The starting design was a 94-residue helical minibinder, modelled against the phosphocarrier protein HPr from Sporomusaceae.

Target: MQRIQLTINNPAGLHARPAAALVQLAAKFKSRVTISARDKTADAKSILSVMGLGLKQGDSFVLAADGPDEDECLQALNELVAQGFNN

Starting design: SFDEEVYAVIRILRRVKREVGPEPAERFKELSLILILEILDGNTRPSRRYRRKLRELRREAKSKAERRHLRELVRQHRRLVRAFEEDEAEARAQ

The two are predicted to dock like this:
């Protein structure tokens, strides 16, 4: 299992289109992927769970991946978040 | 907006979990995921996959409360599609 801490830089937060981009990318990997903020944890492969976190610009969160491709998964997701969800 | 209607779906699913149970809520969530991912891929008409899953849920519903929540969820799904179409039309006009 590997974990990284990230921050939402997107001005509108983790709304439907950024959430879809995250979920679609996470779905390409075999690892179990979770996103955690405050006291909530969501399956990163479920857009409803991800949006339910209500992450806004400036919020910190933890991505965790556990599986055979966990390092590649977190690297890809880190790049997506850093690029503002390809906006 | 589309996002507001997605949050309305989330609220319905949380109510189902509380009032009916976690297993029915997870089954209803699966139906909503099918629709939302198809909408975001540009498909605003209910697919065969969506209709088949809905028919399955109707067959499996055990109580009046469960059937009532499923009807509410389906109505909210229609609102979700409308909100997406309205947001897309507004974006084109700008």
């Amino acid at each position: 299992m590997q974990r990284i801490q990230l921050t939402i830089n997107n001005p509108a937060g983790l709304h439907a289109r950024p959430a879809a981009a995250l979920v679609q990318l996470a779905a390409k990997f075999k690892s179990r992927v979770t996103i955690s903020a405050r006291d909530k944890t969501a399956d990163a492969k479920s857009i409803l769970s991800v949006m339910g976190l209500g992450l806004k610009q400036g919020d910190s969160f933890v991505l965790a991946a556990d599986g055979p491709d966990e390092d590649e998964c977190l690297q890809a997701l880190n790049e997506l978040v850093a690029q503002g969800f390809n906006n | 907006s589309f996002d507001e209607e997605v949050y309305a779906v989330i609220r319905i699913l949380r109510r189902v979990k509380r009032e009916v149970g976690p297993e029915p809520a997870e089954r209803f969530k699966e139906l909503s995921l099918i629709l939302i991912l198809e909408i975001l891929d540009g498909n605003t008409r209910p697919s065969r996959r969506y209709r088949r899953k809905l028919r399955e849920l109707r067959r499996e519903a055990k109580s009046k409360a469960e059937r009532r929540h499923l009807r509410e969820l389906v109505r909210q799904h229609r609102r979700l599609v409308r909100a997406f179409e309205e947001d897309e039309a507004e974006a084109r006009a700008q």

On the binder's first helix, F2 and D3 sat against the target's A16, with D3 also touching H15 and hydrogen-bonding to the A16 backbone. V6, Y7 and I10 covered the target's M51. From the second helix, K29, L33 and I36 gathered around the target's L48, and L40 met its A20. On the fourth, E88 formed a salt bridge with the target's R17.

All structures and binding effects described here came from computational prediction, not measurement. Each design was built on the best so far, the incumbent, and compared with it.

According to the prediction, R14K with E88L made the binder worse at holding the target. R14 had only grazed the target's G52, while leucine at 88 removed the charge that paired with its R17. The design had no reliable pose, so neither mutation could be singled out.

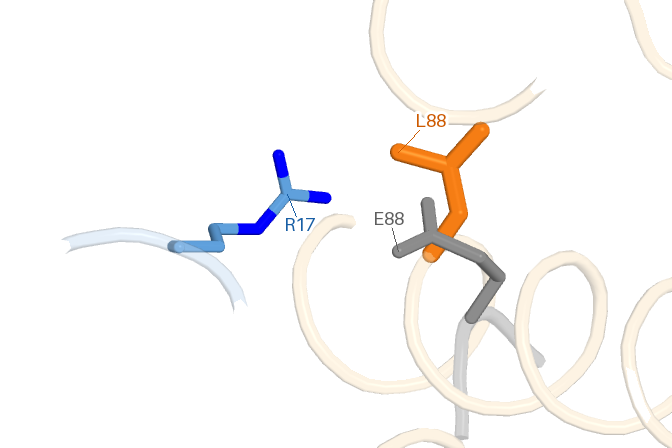
E88L near the target's R17, with the old side chain gray, the new one orange and target residues blue, as in all the close-ups. These views use one predicted model apiece and draw its polar contacts as dashes; a bond that most other predictions lack is treated as absent in the text.

The pair D3F and E88W was classed as lowering predicted affinity. Both swapped an acid for a bulky aromatic, and again the binder could not be placed with confidence. Crowding beside the target's H15 and A16 was one possible cause, but could not be separated from the change at 88.

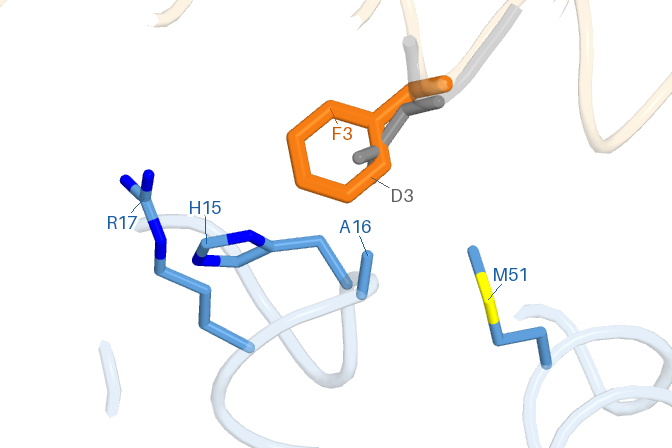
D3F laid onto the earlier design's pose, with the target's H15, A16, R17 and M51.

Given H69Y, the binder was expected to bind about as before. Neither ring at this fourth-helix position made lasting contact with the target, and the starting design remained the incumbent.

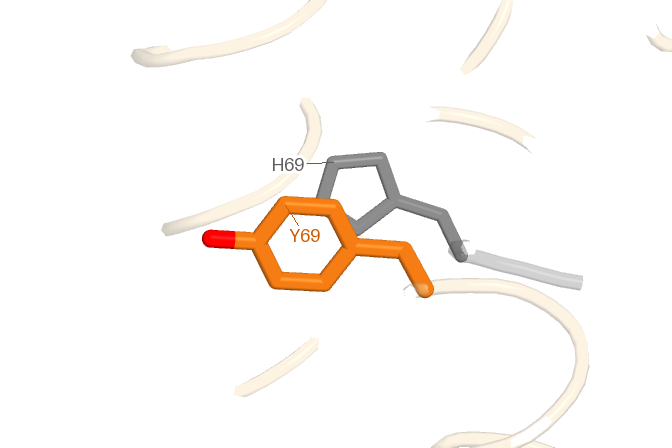
H69Y, with no target residue close enough to draw.

L35R was a probable improvement in modelled binding and became the incumbent. Neither side chain engaged the target, but its neighbours gained contacts: L33 with the target's I47, L37 with A20, and L40 with A16. The effect seemed indirect, perhaps a better seating of the second helix.

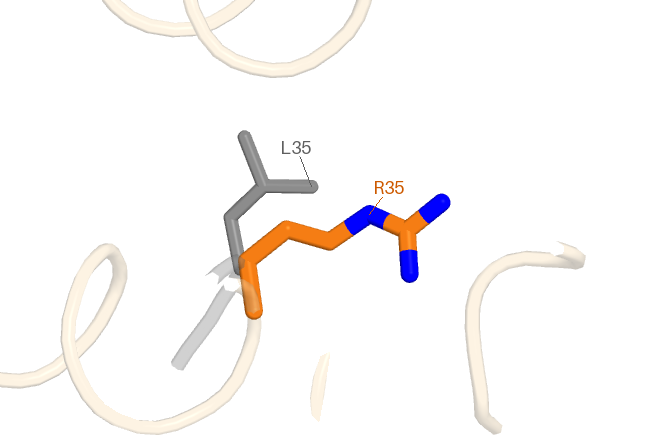
L35R, with no target residue close enough to draw.

Following D41N, the complex showed essentially unchanged predicted binding. Acid and amide alike only brushed the target's Q24, suggesting that the charge mattered little. The binder's L33 and L37 lost their newly gained contacts, at no evident cost.

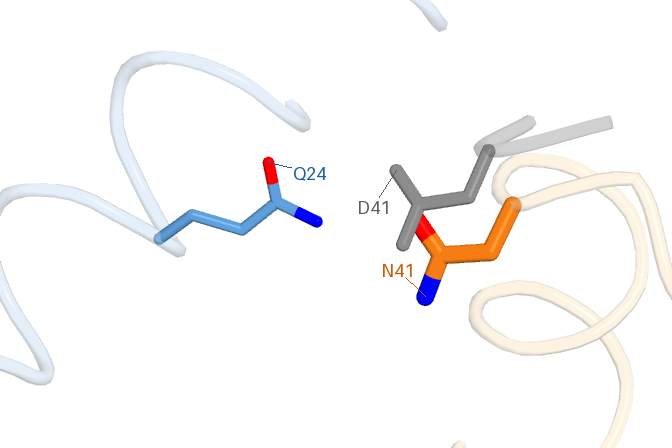
D41N beside the target's Q24.

For D3W with D41S, the computed verdict was binding far weaker than the incumbent's. No dependable pose emerged. Since D41 was marginal, the likelier cause was tryptophan replacing the small aspartate that bonded to the target's A16 backbone, though the pair did not prove it.

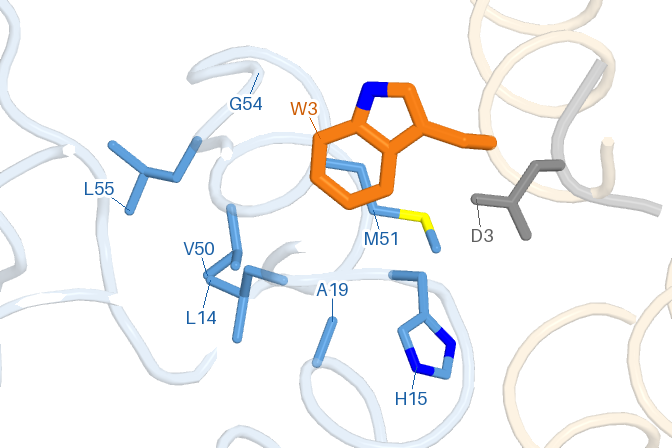
D3W with the target's L14, H15, A19, V50, M51, G54 and L55.

The prediction had I10Q with I36F holding the target far less well. I10 had rested on the target's L48, and I36 on both I47 and L48. Making one polar and the other bulkier plausibly spoiled this hydrophobic fit, but without a trustworthy pose their shares were unknown.

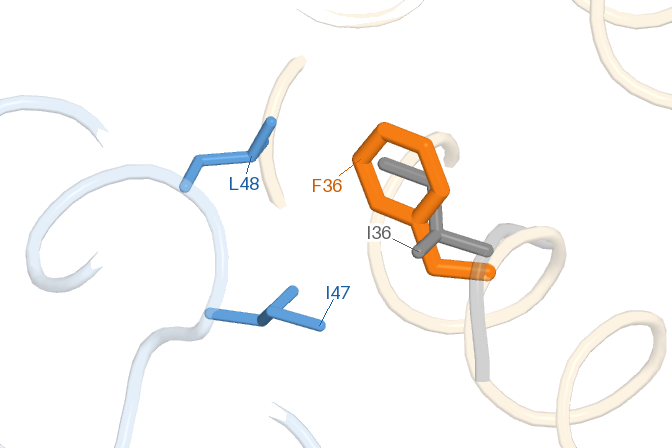
I36F laid onto the earlier design's pose, with the target's I47 and L48.

F84Y was rated as preserving predicted affinity. With or without the hydroxyl, the ring stayed at the fringe of the target's R17. The binder's L37 picked up a contact with the target's I47, but the incumbent stood.

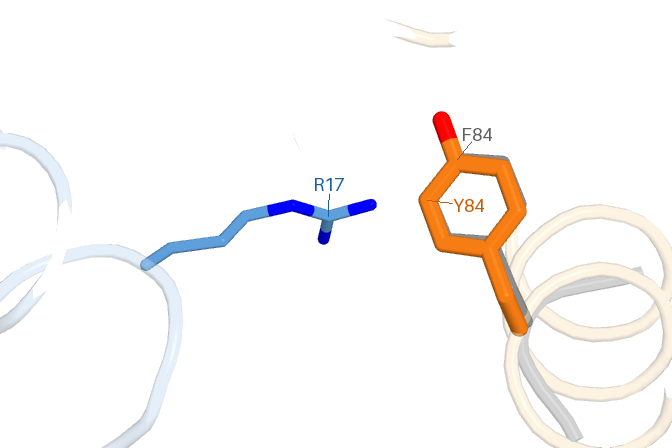
F84Y near the target's R17.

With A8R and L33D, the binder was expected to bind far better, and both were carried forward in the new incumbent. Position 8 had no stable target contact before or after. L33 had simply lain against the target's S46, I47 and L48, whereas D33 hydrogen-bonded to S46 and to the backbone of I47 and L48. The binder's L37 also gained contact with the target's I47.

Backbone NH groups at the start of a helix lack partners within it, and a short carboxylate suits them well. Such capping of the target helix was the likeliest source of the gain, although L33D was never tested without A8R.

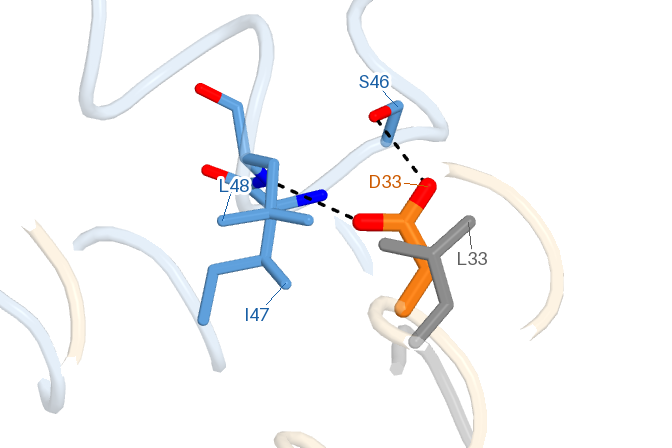
L33D with the target's S46, I47 and L48.

Y7D with D33E was a probable impairment of modelled binding. E33 kept the hydrogen bonds to the target's S46, I47 and L48, but D7 gave up the tyrosine's packing on M51. The binder's I10 reached that methionine, while L37 left the target's Q24. Either the lost ring or the longer acid could have been responsible.

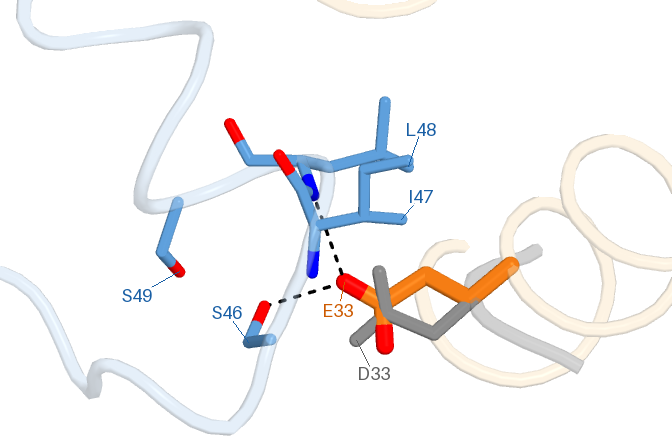
D33E with the target's S46, I47, L48 and S49.

After L13F and R14Y, predicted binding stayed about level. F13 settled onto the target's L48, which the leucine had hardly reached, and position 14 stayed clear of the target. The binder's I10 gained the target's M51, but I36 lost L48, so the added bulk may have merely redistributed the packing.

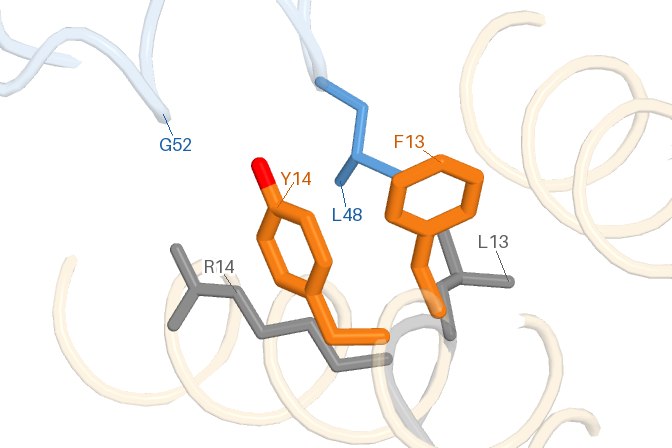
L13F and R14Y with the target's L48 and G52.

The computed call on L37F was weaker binding than the incumbent's. Phenylalanine kept the leucine's contacts with the target's A20, Q24 and I47 and added V23, but the binder's L40 came off the target's A16. The ring may have been too large for this spot between target helices, despite touching more of it.

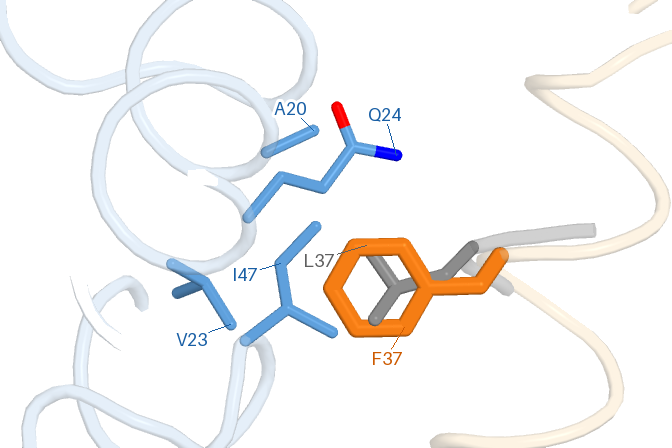
L37F among the target's A20, V23, Q24 and I47.

By the prediction, K29R left the binder's hold on the target much the same. Arginine still lay along the target's L48, while the hydrogen bond moved from its S49 to S46. Either long, basic side chain apparently served.

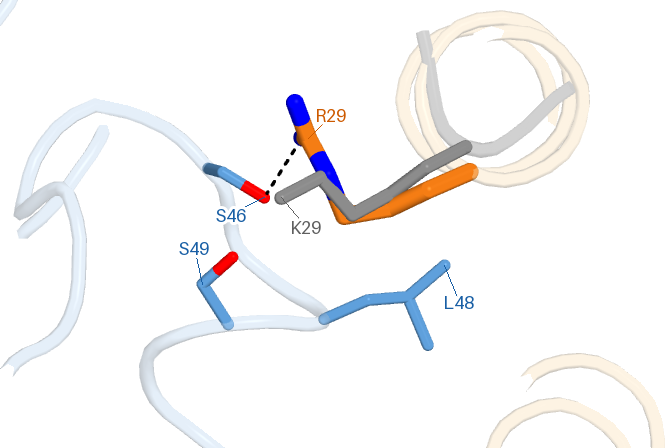
K29R with the target's S46, L48 and S49.

F2H was marked as reducing predicted affinity. Phenylalanine had packed against the target's A16, whereas the smaller, more polar histidine only skimmed A16 and R17. The binder's L37 also lost the target's Q24, and L40 its packing on R17, suggesting that the hydrophobic ring helped seat more than its own helix.

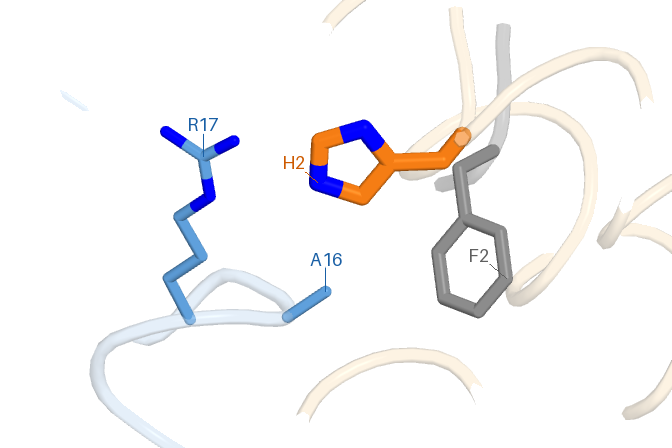
F2H near the target's A16 and R17.

Given D33E and L40E, the binder was expected to bind less well. E33 again kept the aspartate's hydrogen bonds. E40 still touched the target's A16 and R17, but traded the leucine's main-chain hydrogen bond to R17 for a salt bridge. That ion pair did not rescue the design, which may have suffered from a charge at a packing position, the longer acid at 33, or both.

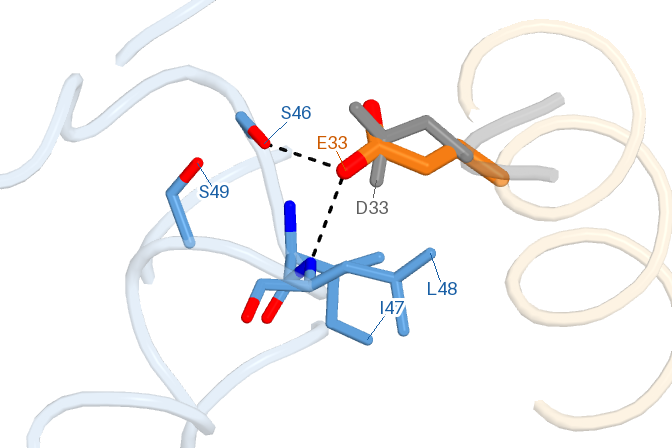
D33E beside the target's S46, I47, L48 and S49.

E88A was a probable wash for modelled binding. Alanine removed the salt bridge to the target's R17 and offered no contact in its place. The bridge therefore seemed dispensable in this incumbent, and its loss alone was a doubtful explanation for the earlier results with E88L and E88W.

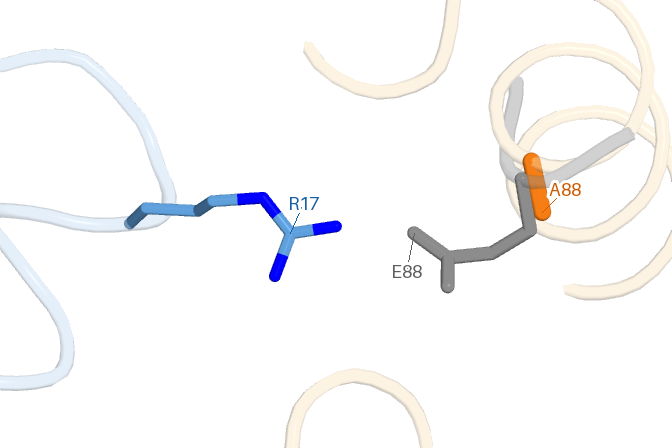
E88A near the target's R17.

Following I10R and L40I, the complex showed impaired predicted binding. R10 stayed on the target's L48, bonded to its backbone and reached G52, but the binder's K29 lost its packing on L48. I40 kept the target's A16 and gained A20 while losing R17. A charge in the hydrophobic patch or the altered branching at 40 might each have cost more than the new contacts repaid.

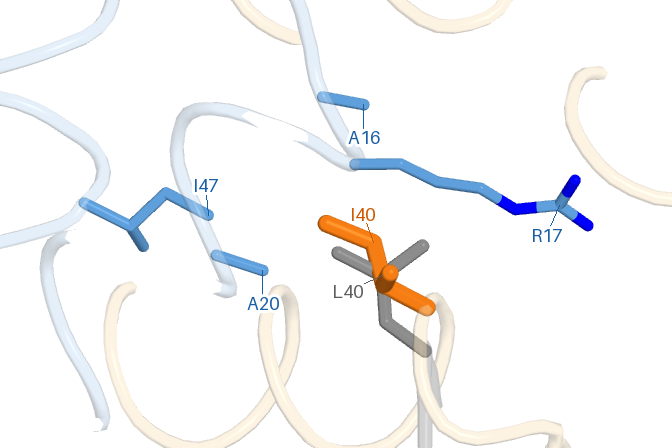
L40I with the target's A16, R17, A20 and I47.

For D3S with E88D, the computed call was weakened binding. S3 kept the hydrogen bond to the target's A16 backbone but no longer packed on H15. D88 fell short of the target's R17, and the binder's L40 lost its packing there too. Because E88A had been tolerated, suspicion fell mainly on D3S, though it was not isolated.

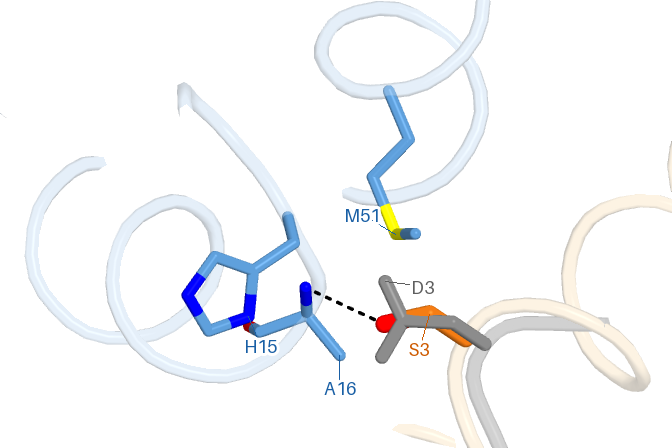
D3S with the target's H15, A16 and M51.

The best design overall carried A8R, L33D and L35R. It had a confidently modelled interface and was predicted to bind far better than the start.

Final design: SFDEEVYRVIRILRRVKREVGPEPAERFKELSDIRILEILDGNTRPSRRYRRKLRELRREAKSKAERRHLRELVRQHRRLVRAFEEDEAEARAQ

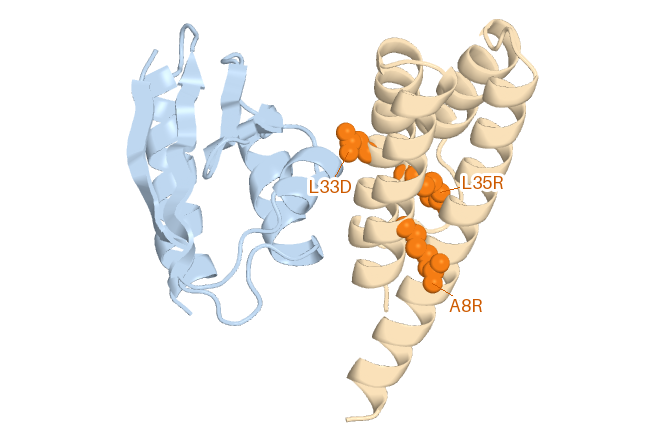
The final complex, with the target pale blue, the binder pale orange and the side chains that differ from the start as orange spheres.

For this target, the predictions favored a hydrophobic surface surrounding a short acid. That acid was the binder's D33, bonding to the target's S46 and the backbone of I47 and L48; both designs with glutamate there fared worse, though each had another mutation. Around it, aliphatic V9, I10 and I36 covered the target's L48, V6 and aromatic Y7 covered M51, and lysine or arginine at 29 reached a nearby serine. Toward the target's H15, A16, R17 and A20, the favored residues were phenylalanine at 2, aspartate at 3, and leucine at 37 and 40. Arginines at 8 and 35 were worth keeping despite lying off the interface, with only the latter's benefit shown alone.

The predictions argued against an aromatic at 37 or histidine at 2 and, less certainly because the mutations came in pairs, against aromatics at 3 or 36 and polar or charged residues at 7, 10 or 40. They gave little reason to pursue salt bridges with the target's R17, or to take added contacts alone as a sign of better binding.